Scientist: The target is a DUF3764 domain-containing protein from Chloroflexota: MKFFEGVNMKLLGRFSVTKGYEHWKSVFDAHAPAREEAGITTVFTGMQADDPSIVHVCLEVDSFEGIQEFMQKPENAQVIQEAGVIVETQVMTPIIE

The starting nanobody, numbered sequentially along its chain, is: QLQLVESGGGLVQAGGSLRLSCTASGKIGRAGWFRQGPGKEREFVALIGAGGSRTYYADSVKGRFTISRDNAKNTLYLQMNSLKSEDTAVYYCAARDLSGGRISREVYWGKGTRVTVSS

The predicted pose of the binder on its target:
């Protein structure tokens, strides 16, 4: 069924963090219910091997519009700051498989 | 391995209603209902996103069927109203596994529940 199989919209993100990967991951995981409500689920997360202050994520999204709306909400901006994300370093790349 | 169990099927008169349930053994992501009528291929009925706010329906059921989910109970629902004889089918739930905190690419299926709509 093409509604389930293989064809999924994903978002690759990278950004630098000031409080380390483990702190970022703790805050990120605590926020999972809010992301899931918005149709965002996690494929993987990790730190860059040669610079662990750089975080890489892969998210699966129901729509690119939905994640844009989610990320613009003030409460989610507060979570990003709490996690230690340096906002000006964020790069988000939409991917279609 | 994720397990899905449907319930709520049965015999109902045309114009009647039924509510199907699908209970998952763990957290599920994108999920849906499919059906297979006698002598027909399995067809899409309804789909719901992981958060529950995004829904999609086959044209043949729009306005009559409502998909929903209760993530606290790992349960998917299909409310079927204004049933017609052509809705007679085995109804299957299907879902992607999210129980490990990461979404799986594989789709898991239940064994189905039979719905028969009599005239």
């Amino acid at each position: 069924m093409k509604f389930f199989e293989g064809v999924n919209m994903k978002l690759l993100g990278r950004f630098s963090v000031t409080k380390g990967y483990e702190h970022w991951k703790s805050v990120f995981d605590a926020h999972a219910p809010a992301r899931e409500e918005a149709g965002i689920t996690t494929v993987f997360t990790g730190m860059q091997a040669d610079d662990p202050s750089i975080v890489h994520v892969c998210l699966e999204v129901d729509s690119f519009e939905g994640i844009q709306e989610f990320m613009q909400k003030p409460e989610n901006a507060q979570v990003i700051q709490e996690a230690g994300v340096i906002v000006e370093t964020q790069v988000m790349t939409p991917i279609i498989e | 391995q994720l397990q899905l169990v449907e319930s709520g099927g049965g015999l109902v008169q045309a114009g009647g209603s039924l509510r199907l349930s699908c209970t998952a053994s763990g957290k599920i992501g994108r999920a849906g209902w499919f059906r297979q009528g006698p002598g027909k291929e399995r067809e899409f009925v309804a789909l719901i996103g992981a958060g529950g706010s995004r829904t999609y329906y086959a044209d043949s059921v729009k306005g009559r069927f409502t998909i929903s989910r209760d993530n606290a109970k790992n349960t998917l629902y299909l409310q079927m109203n204004s049933l017609k004889s052509e809705d007679t089918a085995v109804y299957y739930c299907a879902a992607r596994d999210l129980s490990g905190g990461r979404i799986s690419r594989e789709v898991y299926w239940g064994k189905g529940t039979r719905v028969t709509v009599s005239s």

Colleague: All the structures and binding effects we discuss are computed predictions, not measurements.

Scientist: Round one makes the binder replacements K27R, R96E and G101F. Good idea or bad idea for binding?

Colleague: Bad idea; predicted binding drops sharply. In the starting design, our baseline, Lys27 forms a salt bridge with target Glu36, Arg96 bridges to target Glu60 and rests on Phe4, and Gly101 grazes target Thr42. The replacements keep the charge at 27, reverse it at 96 and add a ring at 101. The variant has no reliable pose, so its contacts are unknown and the cause stays open.

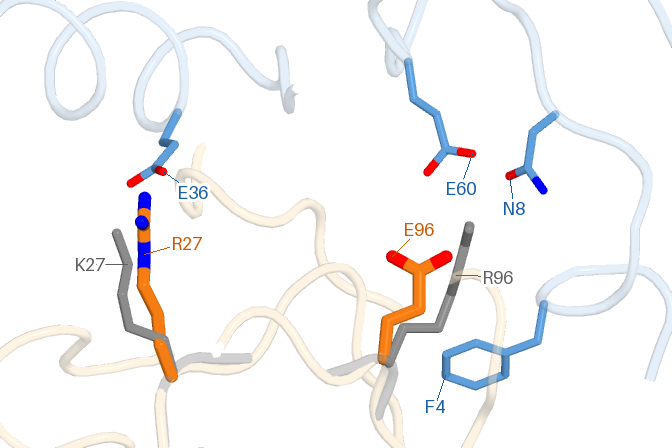
R96E and K27R near target Phe4, Glu36 and Glu60, with old side chains gray, new ones orange and target residues blue. The close-ups each come from a single predicted structure, whose polar contacts are dashed; the discussion ignores those that don't recur across predictions.

Scientist: What's the effect of A50E with R54Y?

Colleague: Negative, and strongly so in the prediction, with no dependable pose. Binder Ala50 lies at the edge of target Glu36, Thr41 and Asp62, so a glutamate there may be repelled by two acids. Tyrosine also replaces the arginine that hydrogen-bonds to target Ser63.

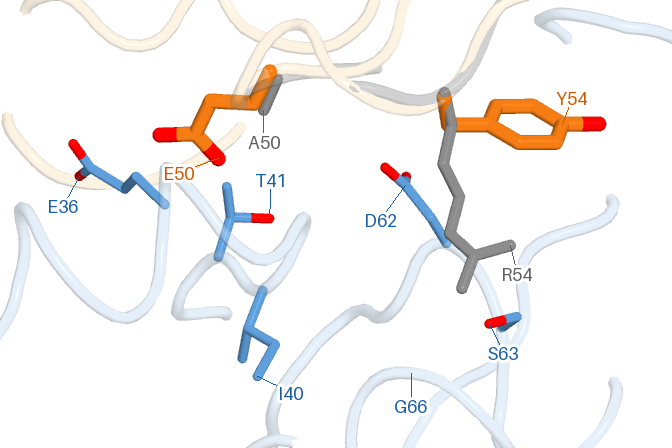
R54Y and A50E with target Glu36, Thr41, Asp62 and Ser63.

Scientist: Does binding survive G51Y and R102K intact?

Colleague: No, it is predicted to weaken greatly, and the binder cannot be placed with confidence. Its Gly51 skims target Glu36, Glu37 and Gly39, where a tyrosine may not fit. Its Arg102 lies against target Phe44; lysine keeps the charge but lacks the flat guanidinium group that suits an aromatic ring.

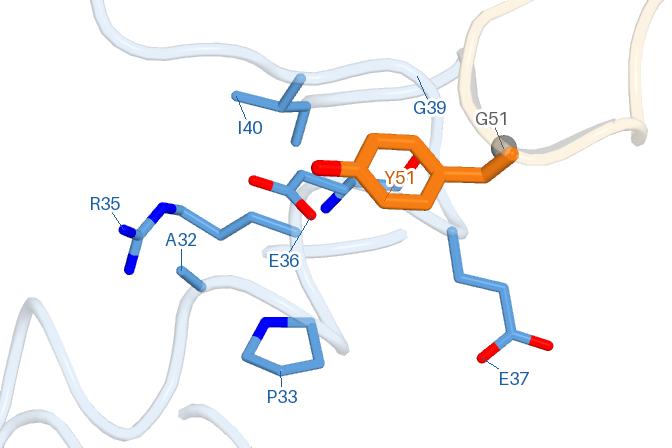
G51Y beside target Glu36, Glu37 and Gly39.

Scientist: Estimate whether G49R with I103S improves, impairs or maintains binding.

Colleague: It likely impairs it severely; no convincing complex is predicted. Binder Ile103 packs against target Thr41 and Val43 and pairs its backbone with Thr42, on a strand. Serine could keep that bond but offers much less nonpolar surface. Binder Gly49 only brushes target Asp62, and arginine may be too large there despite its complementary charge.

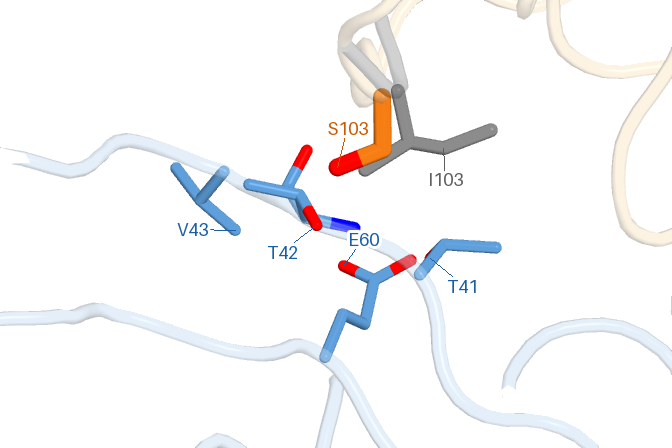
I103S with target Thr41, Thr42 and Val43.

Scientist: True or false: K27R, R54S and G101Y would cost the binder some binding.

Colleague: True, predicted binding is lost, though less dramatically than in the previous rounds. The replacements alter the partners of target Glu36 and Ser63 and put a ring near target Thr42. Without a trustworthy pose, the contacts don't explain the milder loss.

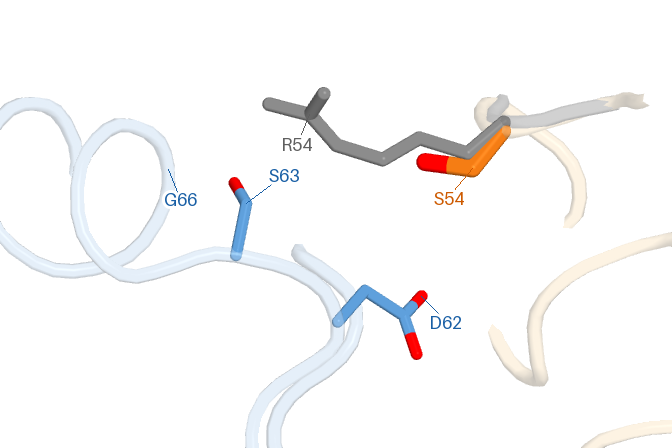
R54S near target Asp62, Ser63 and Gly66.

Scientist: L47D plus G51H: good idea or bad?

Colleague: Bad; modelled binding falls steeply, leaving no clear pose. Binder Leu47 sits against target Phe3 and Phe4, and a charged aspartate would probably be costly to bury against those rings. Histidine also adds bulk near target Glu36, Glu37 and Gly39.

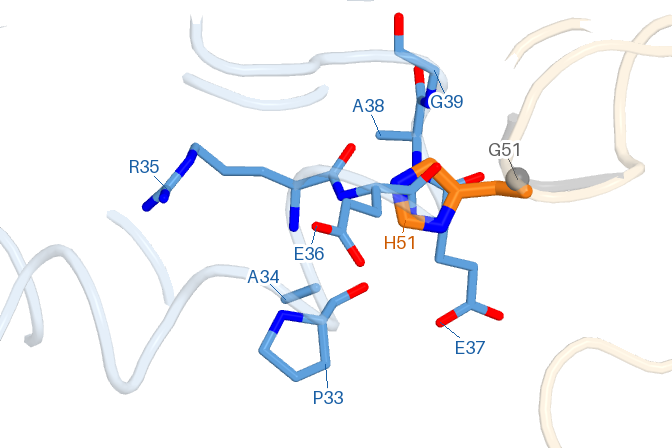
G51H beside target Glu36, Glu37 and Gly39.

Scientist: What do R54Q, R96E and S99R do to binding?

Colleague: Positive. Predicted binding improves, and this variant becomes the baseline. The pose shifts. Where binder Arg54 hydrogen-bonded to target Ser63, Gln54 packs against target Val7 and Asp62, bonds to both the backbone and side chain of Asn8, and reaches Asp62 through its own backbone. An amide can both donate and accept hydrogen bonds, which plausibly suits these loops.

Binder Glu96 still rests on target Phe4 but gives up the Glu60 salt bridge, and Arg99 makes no lasting contact. Elsewhere, binder Arg30 gains a bond to the target's Phe4 backbone, binder Phe34 moves from target Met1 and Phe4 to Phe3, and Lys27 loses its bridge to target Glu36. Gln54 is a tempting explanation, but the three replacements come together. R96E also appears in round one, so its company evidently matters.

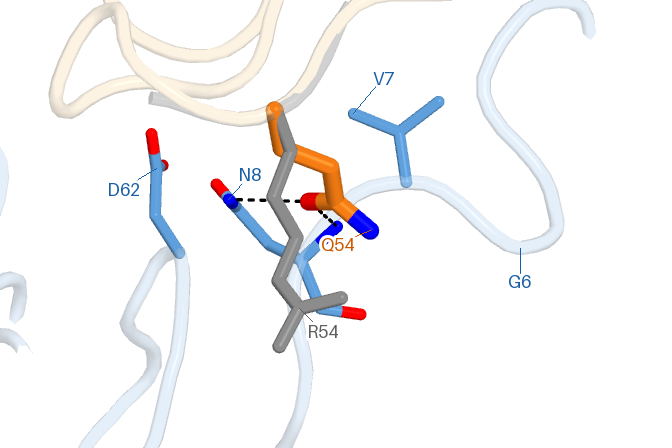
R54Q with target Gly6, Val7, Asn8 and Asp62.

Scientist: On that baseline, does binding survive G29A, Q54R and G101Y?

Colleague: No, it weakens greatly in the prediction, and the pose becomes uncertain. Restoring arginine removes the amide that bonds to target Asn8. Binder Gly101 now makes backbone hydrogen bonds to target Glu36 and Thr42, which a tyrosine might disturb. Binder Gly29 has no stable contact to lose.

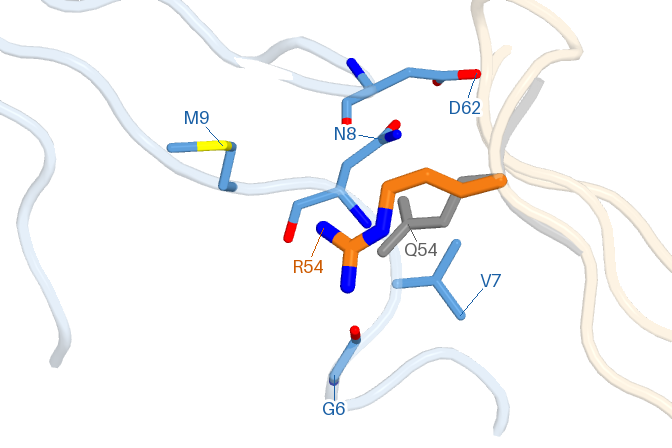
Q54R near target Val7, Asn8 and Asp62.

Scientist: What's your estimate for G101T with R105Y: improves, impairs or maintains?

Colleague: Likely impairs, by a wide margin, with no credible complex predicted. Binder Arg105 forms a salt bridge with target Glu60 while sitting near the positive Lys10. Tyrosine would remove the attraction along with the repulsion. At 101, branched threonine may restrict the backbone that bonds to target Glu36 and Thr42.

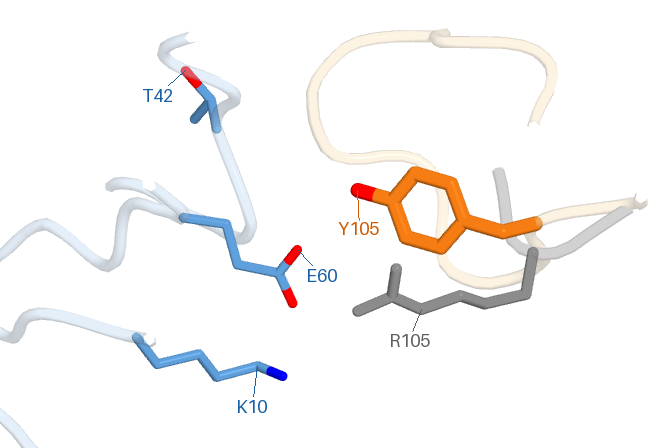
R105Y with target Lys10, Thr42 and Glu60.

Scientist: True or false: R30W and G100R would cost some binding.

Colleague: True, a large loss is predicted, and no pose stands out. Binder Arg30 hydrogen-bonds to the backbones of target Phe4 and Val7 and lies against both, as well as Asn8. Tryptophan probably cannot reproduce those bonds with its single side-chain donor. Binder Gly100 only grazes target Glu36, but arginine could alter that loop's shape.

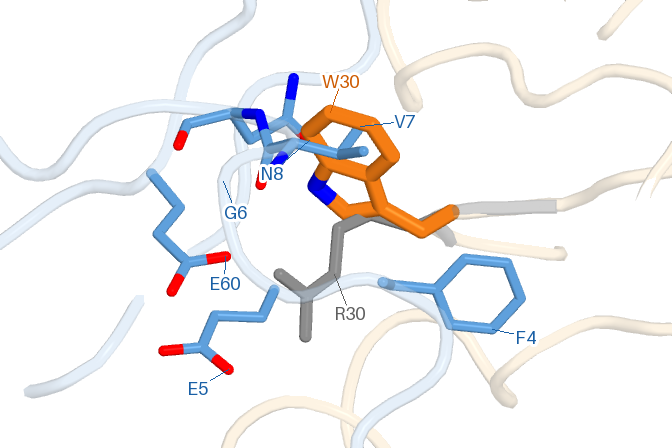
R30W beside target Phe4, Val7 and Asn8.

Scientist: Is G49Y with G51A a good idea or a bad one?

Colleague: A bad one; computed binding drops heavily, with no settled pose. Binder Gly49 lightly touches target Val7, Asn8 and Asp62, while Gly51 bonds to Asp62 through its backbone. This stretch of CDR2, the second binding loop, seems to approach too closely for added side chains.

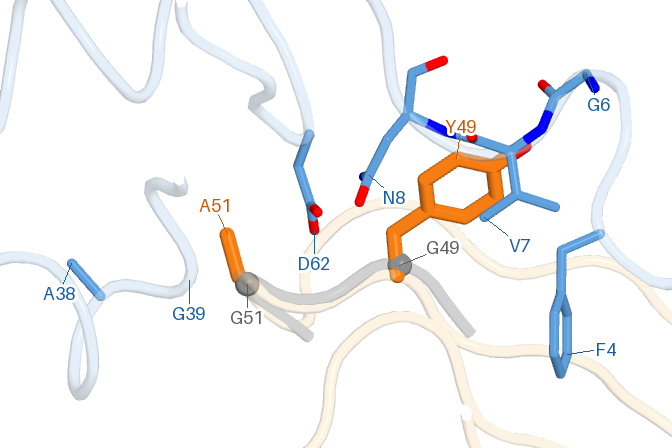
G49Y and G51A with target Val7, Asn8 and Asp62.

Scientist: A verdict on the effect of A50S, G51E and A95I?

Colleague: Negative, with a large predicted loss and an unresolved pose. Binder Ala50 rests on target Gly39 and bonds through its backbone to Asn8 and Asp62. Glutamate at 51 would bring a negative charge beside that same aspartate. Binder Ala95 scarcely meets target Phe4, so the contacts say little about isoleucine there.

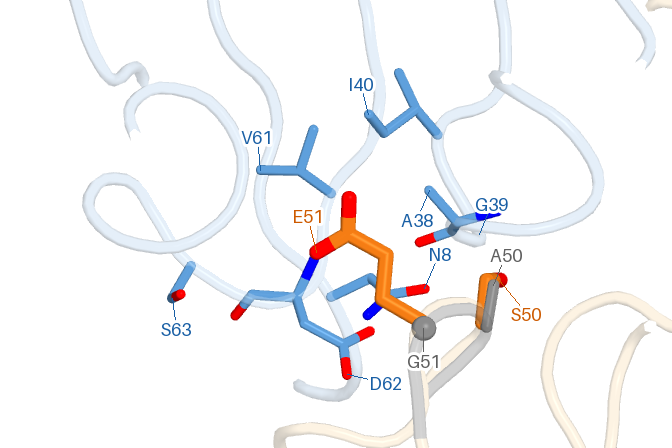
A50S and G51E near target Asn8, Gly39 and Asp62.

Scientist: Does binding come through A94D and R105L intact?

Colleague: No, it is expected to weaken greatly, and the placement is unreliable. Leucine at 105, like tyrosine, cannot form the salt bridge with target Glu60. Binder Ala94 just reaches target Phe4, and aspartate would put a charge near that nonpolar ring. Either could be responsible.

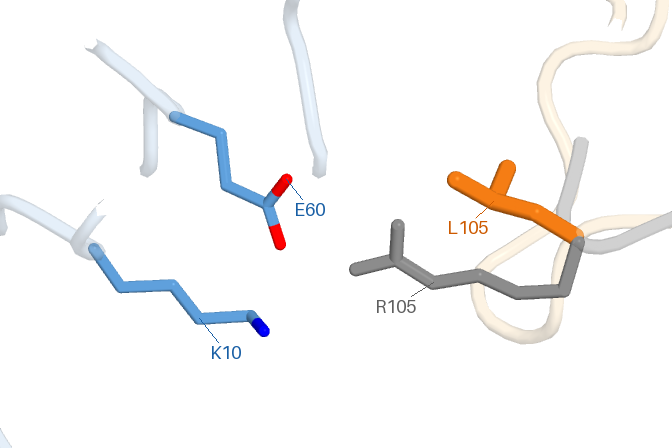
R105L with target Lys10 and Glu60.

Scientist: Would you expect D97G with L98V to improve, impair or maintain binding?

Colleague: Improve it, by a large predicted margin, and both replacements join the baseline. Binder Leu98 packed against target Thr41; the shorter Val98 meets both Thr41 and the helix residue Glu36. Position 97 has no persistent contact as either aspartate or glycine. Nearby, binder Gly100 gains a backbone hydrogen bond to target Glu36, while Ile103 loses its packing against target Thr41 and Glu60. Glycine's flexibility and valine's compactness may let CDR3, the third binding loop, settle against the helix, but neither replacement is tested alone.

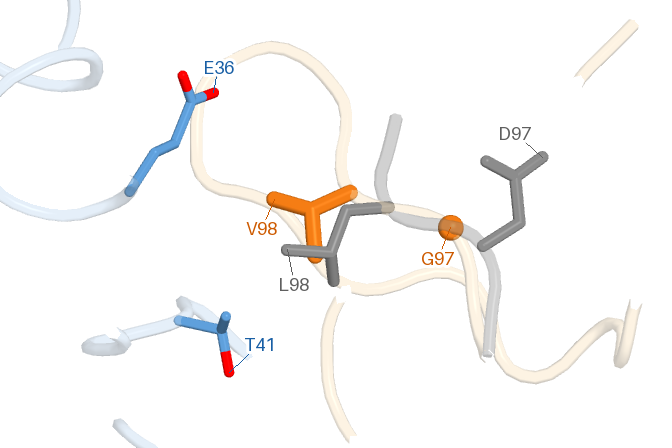
L98V and D97G with target Glu36 and Thr41.

Scientist: True or false: adding G32M and G100K would cost some binding.

Colleague: True, and the modelled loss is large. Binder Gly32 only brushed target Phe4, whereas Met32 packs against Phe3 and Phe4. Lys100 keeps the backbone bond to target Glu36, and Ile103 regains target Thr41. However, binder Gln54 stops packing against target Asp62, Tyr56 loses its bond to the target's Gly6 backbone, and Val107 leaves target Phe4. The extra bulk may gain local contact at the expense of the wider fit.

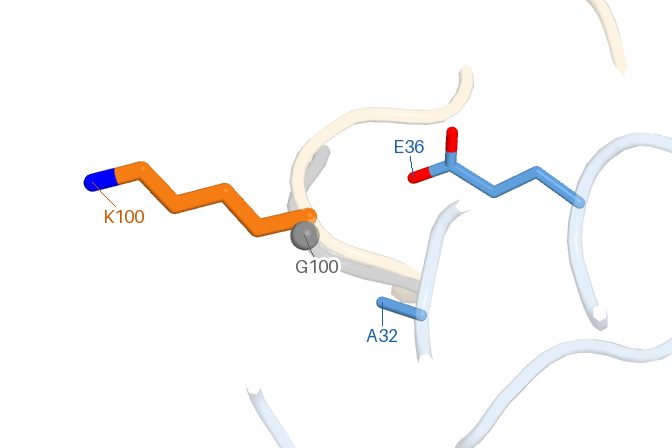
G100K near target Ala32 and Glu36.

Scientist: G51S, A95V and R105K: good idea or bad?

Colleague: Bad; predicted affinity falls sharply, without a firm pose, although each change looks modest. Serine might disturb the Gly51 backbone bond to target Asp62, and valine enlarges a residue at the edge of target Phe4. Lysine keeps the charge at 105 but may not match arginine's reach toward target Glu60.

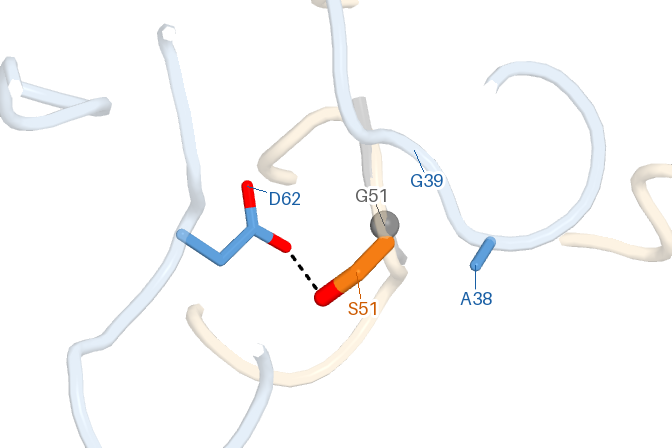
G51S beside target Ala38, Gly39 and Asp62.

Scientist: How do R30G and G51Y affect binding?

Colleague: Negatively, and the computed drop is steep, with no reliable complex. Glycine removes the whole side chain that binder Arg30 lays along target Phe4, Val7 and Asn8. Tyrosine at 51 again puts bulk into CDR2, where the backbone bonds to target Asp62.

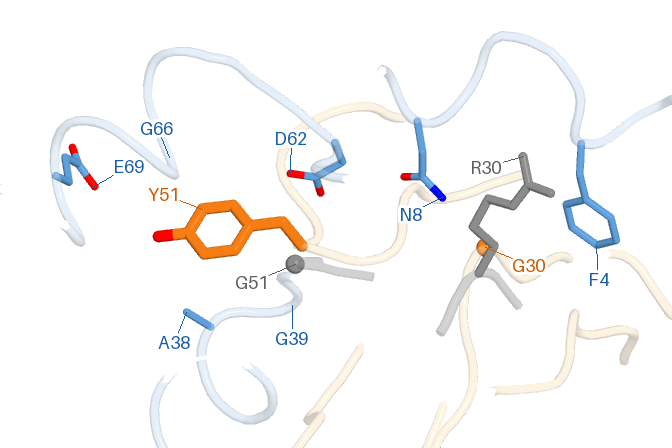
G51Y and R30G with target Phe4, Asn8, Gly39 and Asp62.

Scientist: Does binding survive R30F, G32P and E96T intact?

Colleague: No, it is predicted to be far weaker, and the pose is in doubt. All three binder positions touch target Phe4, Gly32 only faintly. Phenylalanine cannot supply arginine's hydrogen bonds to the target backbone, proline may distort the binder's strand, and threonine shortens the side chain at 96.

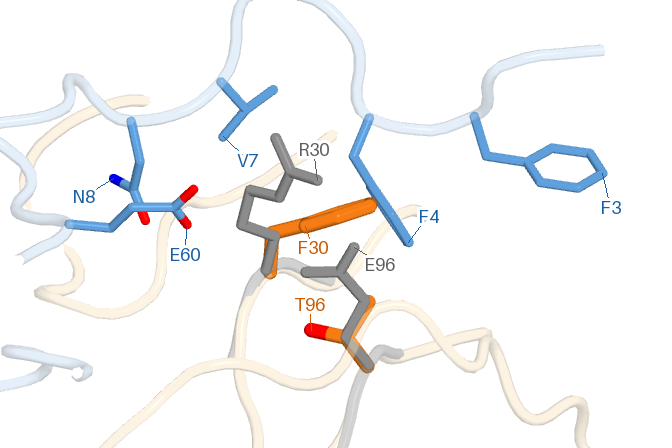
R30F and E96T near target Phe3, Phe4, Val7 and Asn8.

Scientist: Estimate whether A50V, S53E and G100D improve, impair or maintain binding.

Colleague: They likely impair it greatly; the prediction offers no secure pose. Binder Ser53 bonds to target Asp62 through both backbone and side chain, and Gly100 bonds to target Glu36. Both would become acids facing acids, which suggests repulsion. Valine at 50 may also crowd target Gly39.

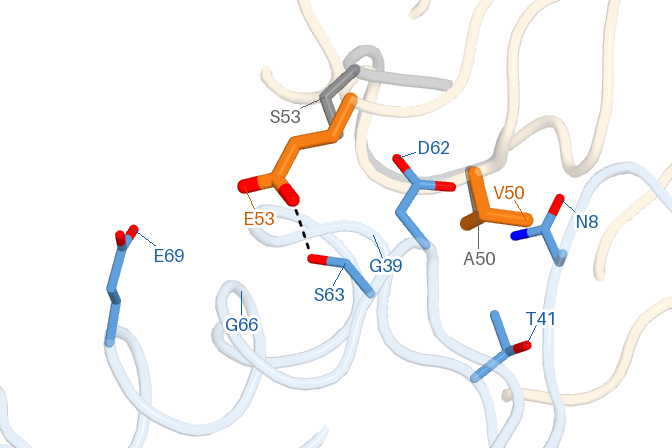
A50V and S53E with target Asn8, Gly39 and Asp62.

Scientist: Which design ranks highest overall?

Colleague: The one from round fourteen, carrying R54Q, R96E, D97G, L98V and S99R. It is predicted to bind far better than the start, with moderate confidence in its interface. Its sequence is: QLQLVESGGGLVQAGGSLRLSCTASGKIGRAGWFRQGPGKEREFVALIGAGGSQTYYADSVKGRFTISRDNAKNTLYLQMNSLKSEDTAVYYCAAEGVRGGRISREVYWGKGTRVTVSS

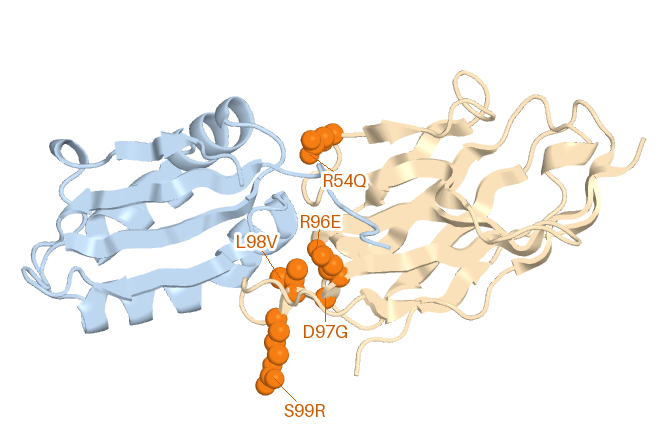
The final complex, with the target pale blue, the binder pale orange and side chains that differ from the start as orange spheres.

Scientist: So what does this target want from a binder?

Colleague: The predictions favor nonpolar cover for target Phe3, Phe4 and Val7, supplied by binder Phe34, Leu47, Tyr56, Val107 and Trp109. Along that same target loop, they favor hydrogen-bonding side chains: arginine at binder position 30 and glutamine at 54.

Around target Asp62, they favor small residues, with binder Ala50, Gly51, Gly52 and Ser53 all offering backbone bonds. At target Glu36, Thr41 and Thr42, they favor a glycine-rich CDR3, with compact Val98 for packing and Gly100, Gly101 and Ile103 for backbone bonds. Binder Arg105 supplies the salt bridge to target Glu60.

They disfavor enlarging the binder's glycines at 49, 51, 100 and 101, giving up Arg30 or Arg105, and placing acids beside target Glu36 or Asp62. Every round combines replacements, so each of these preferences remains an inference.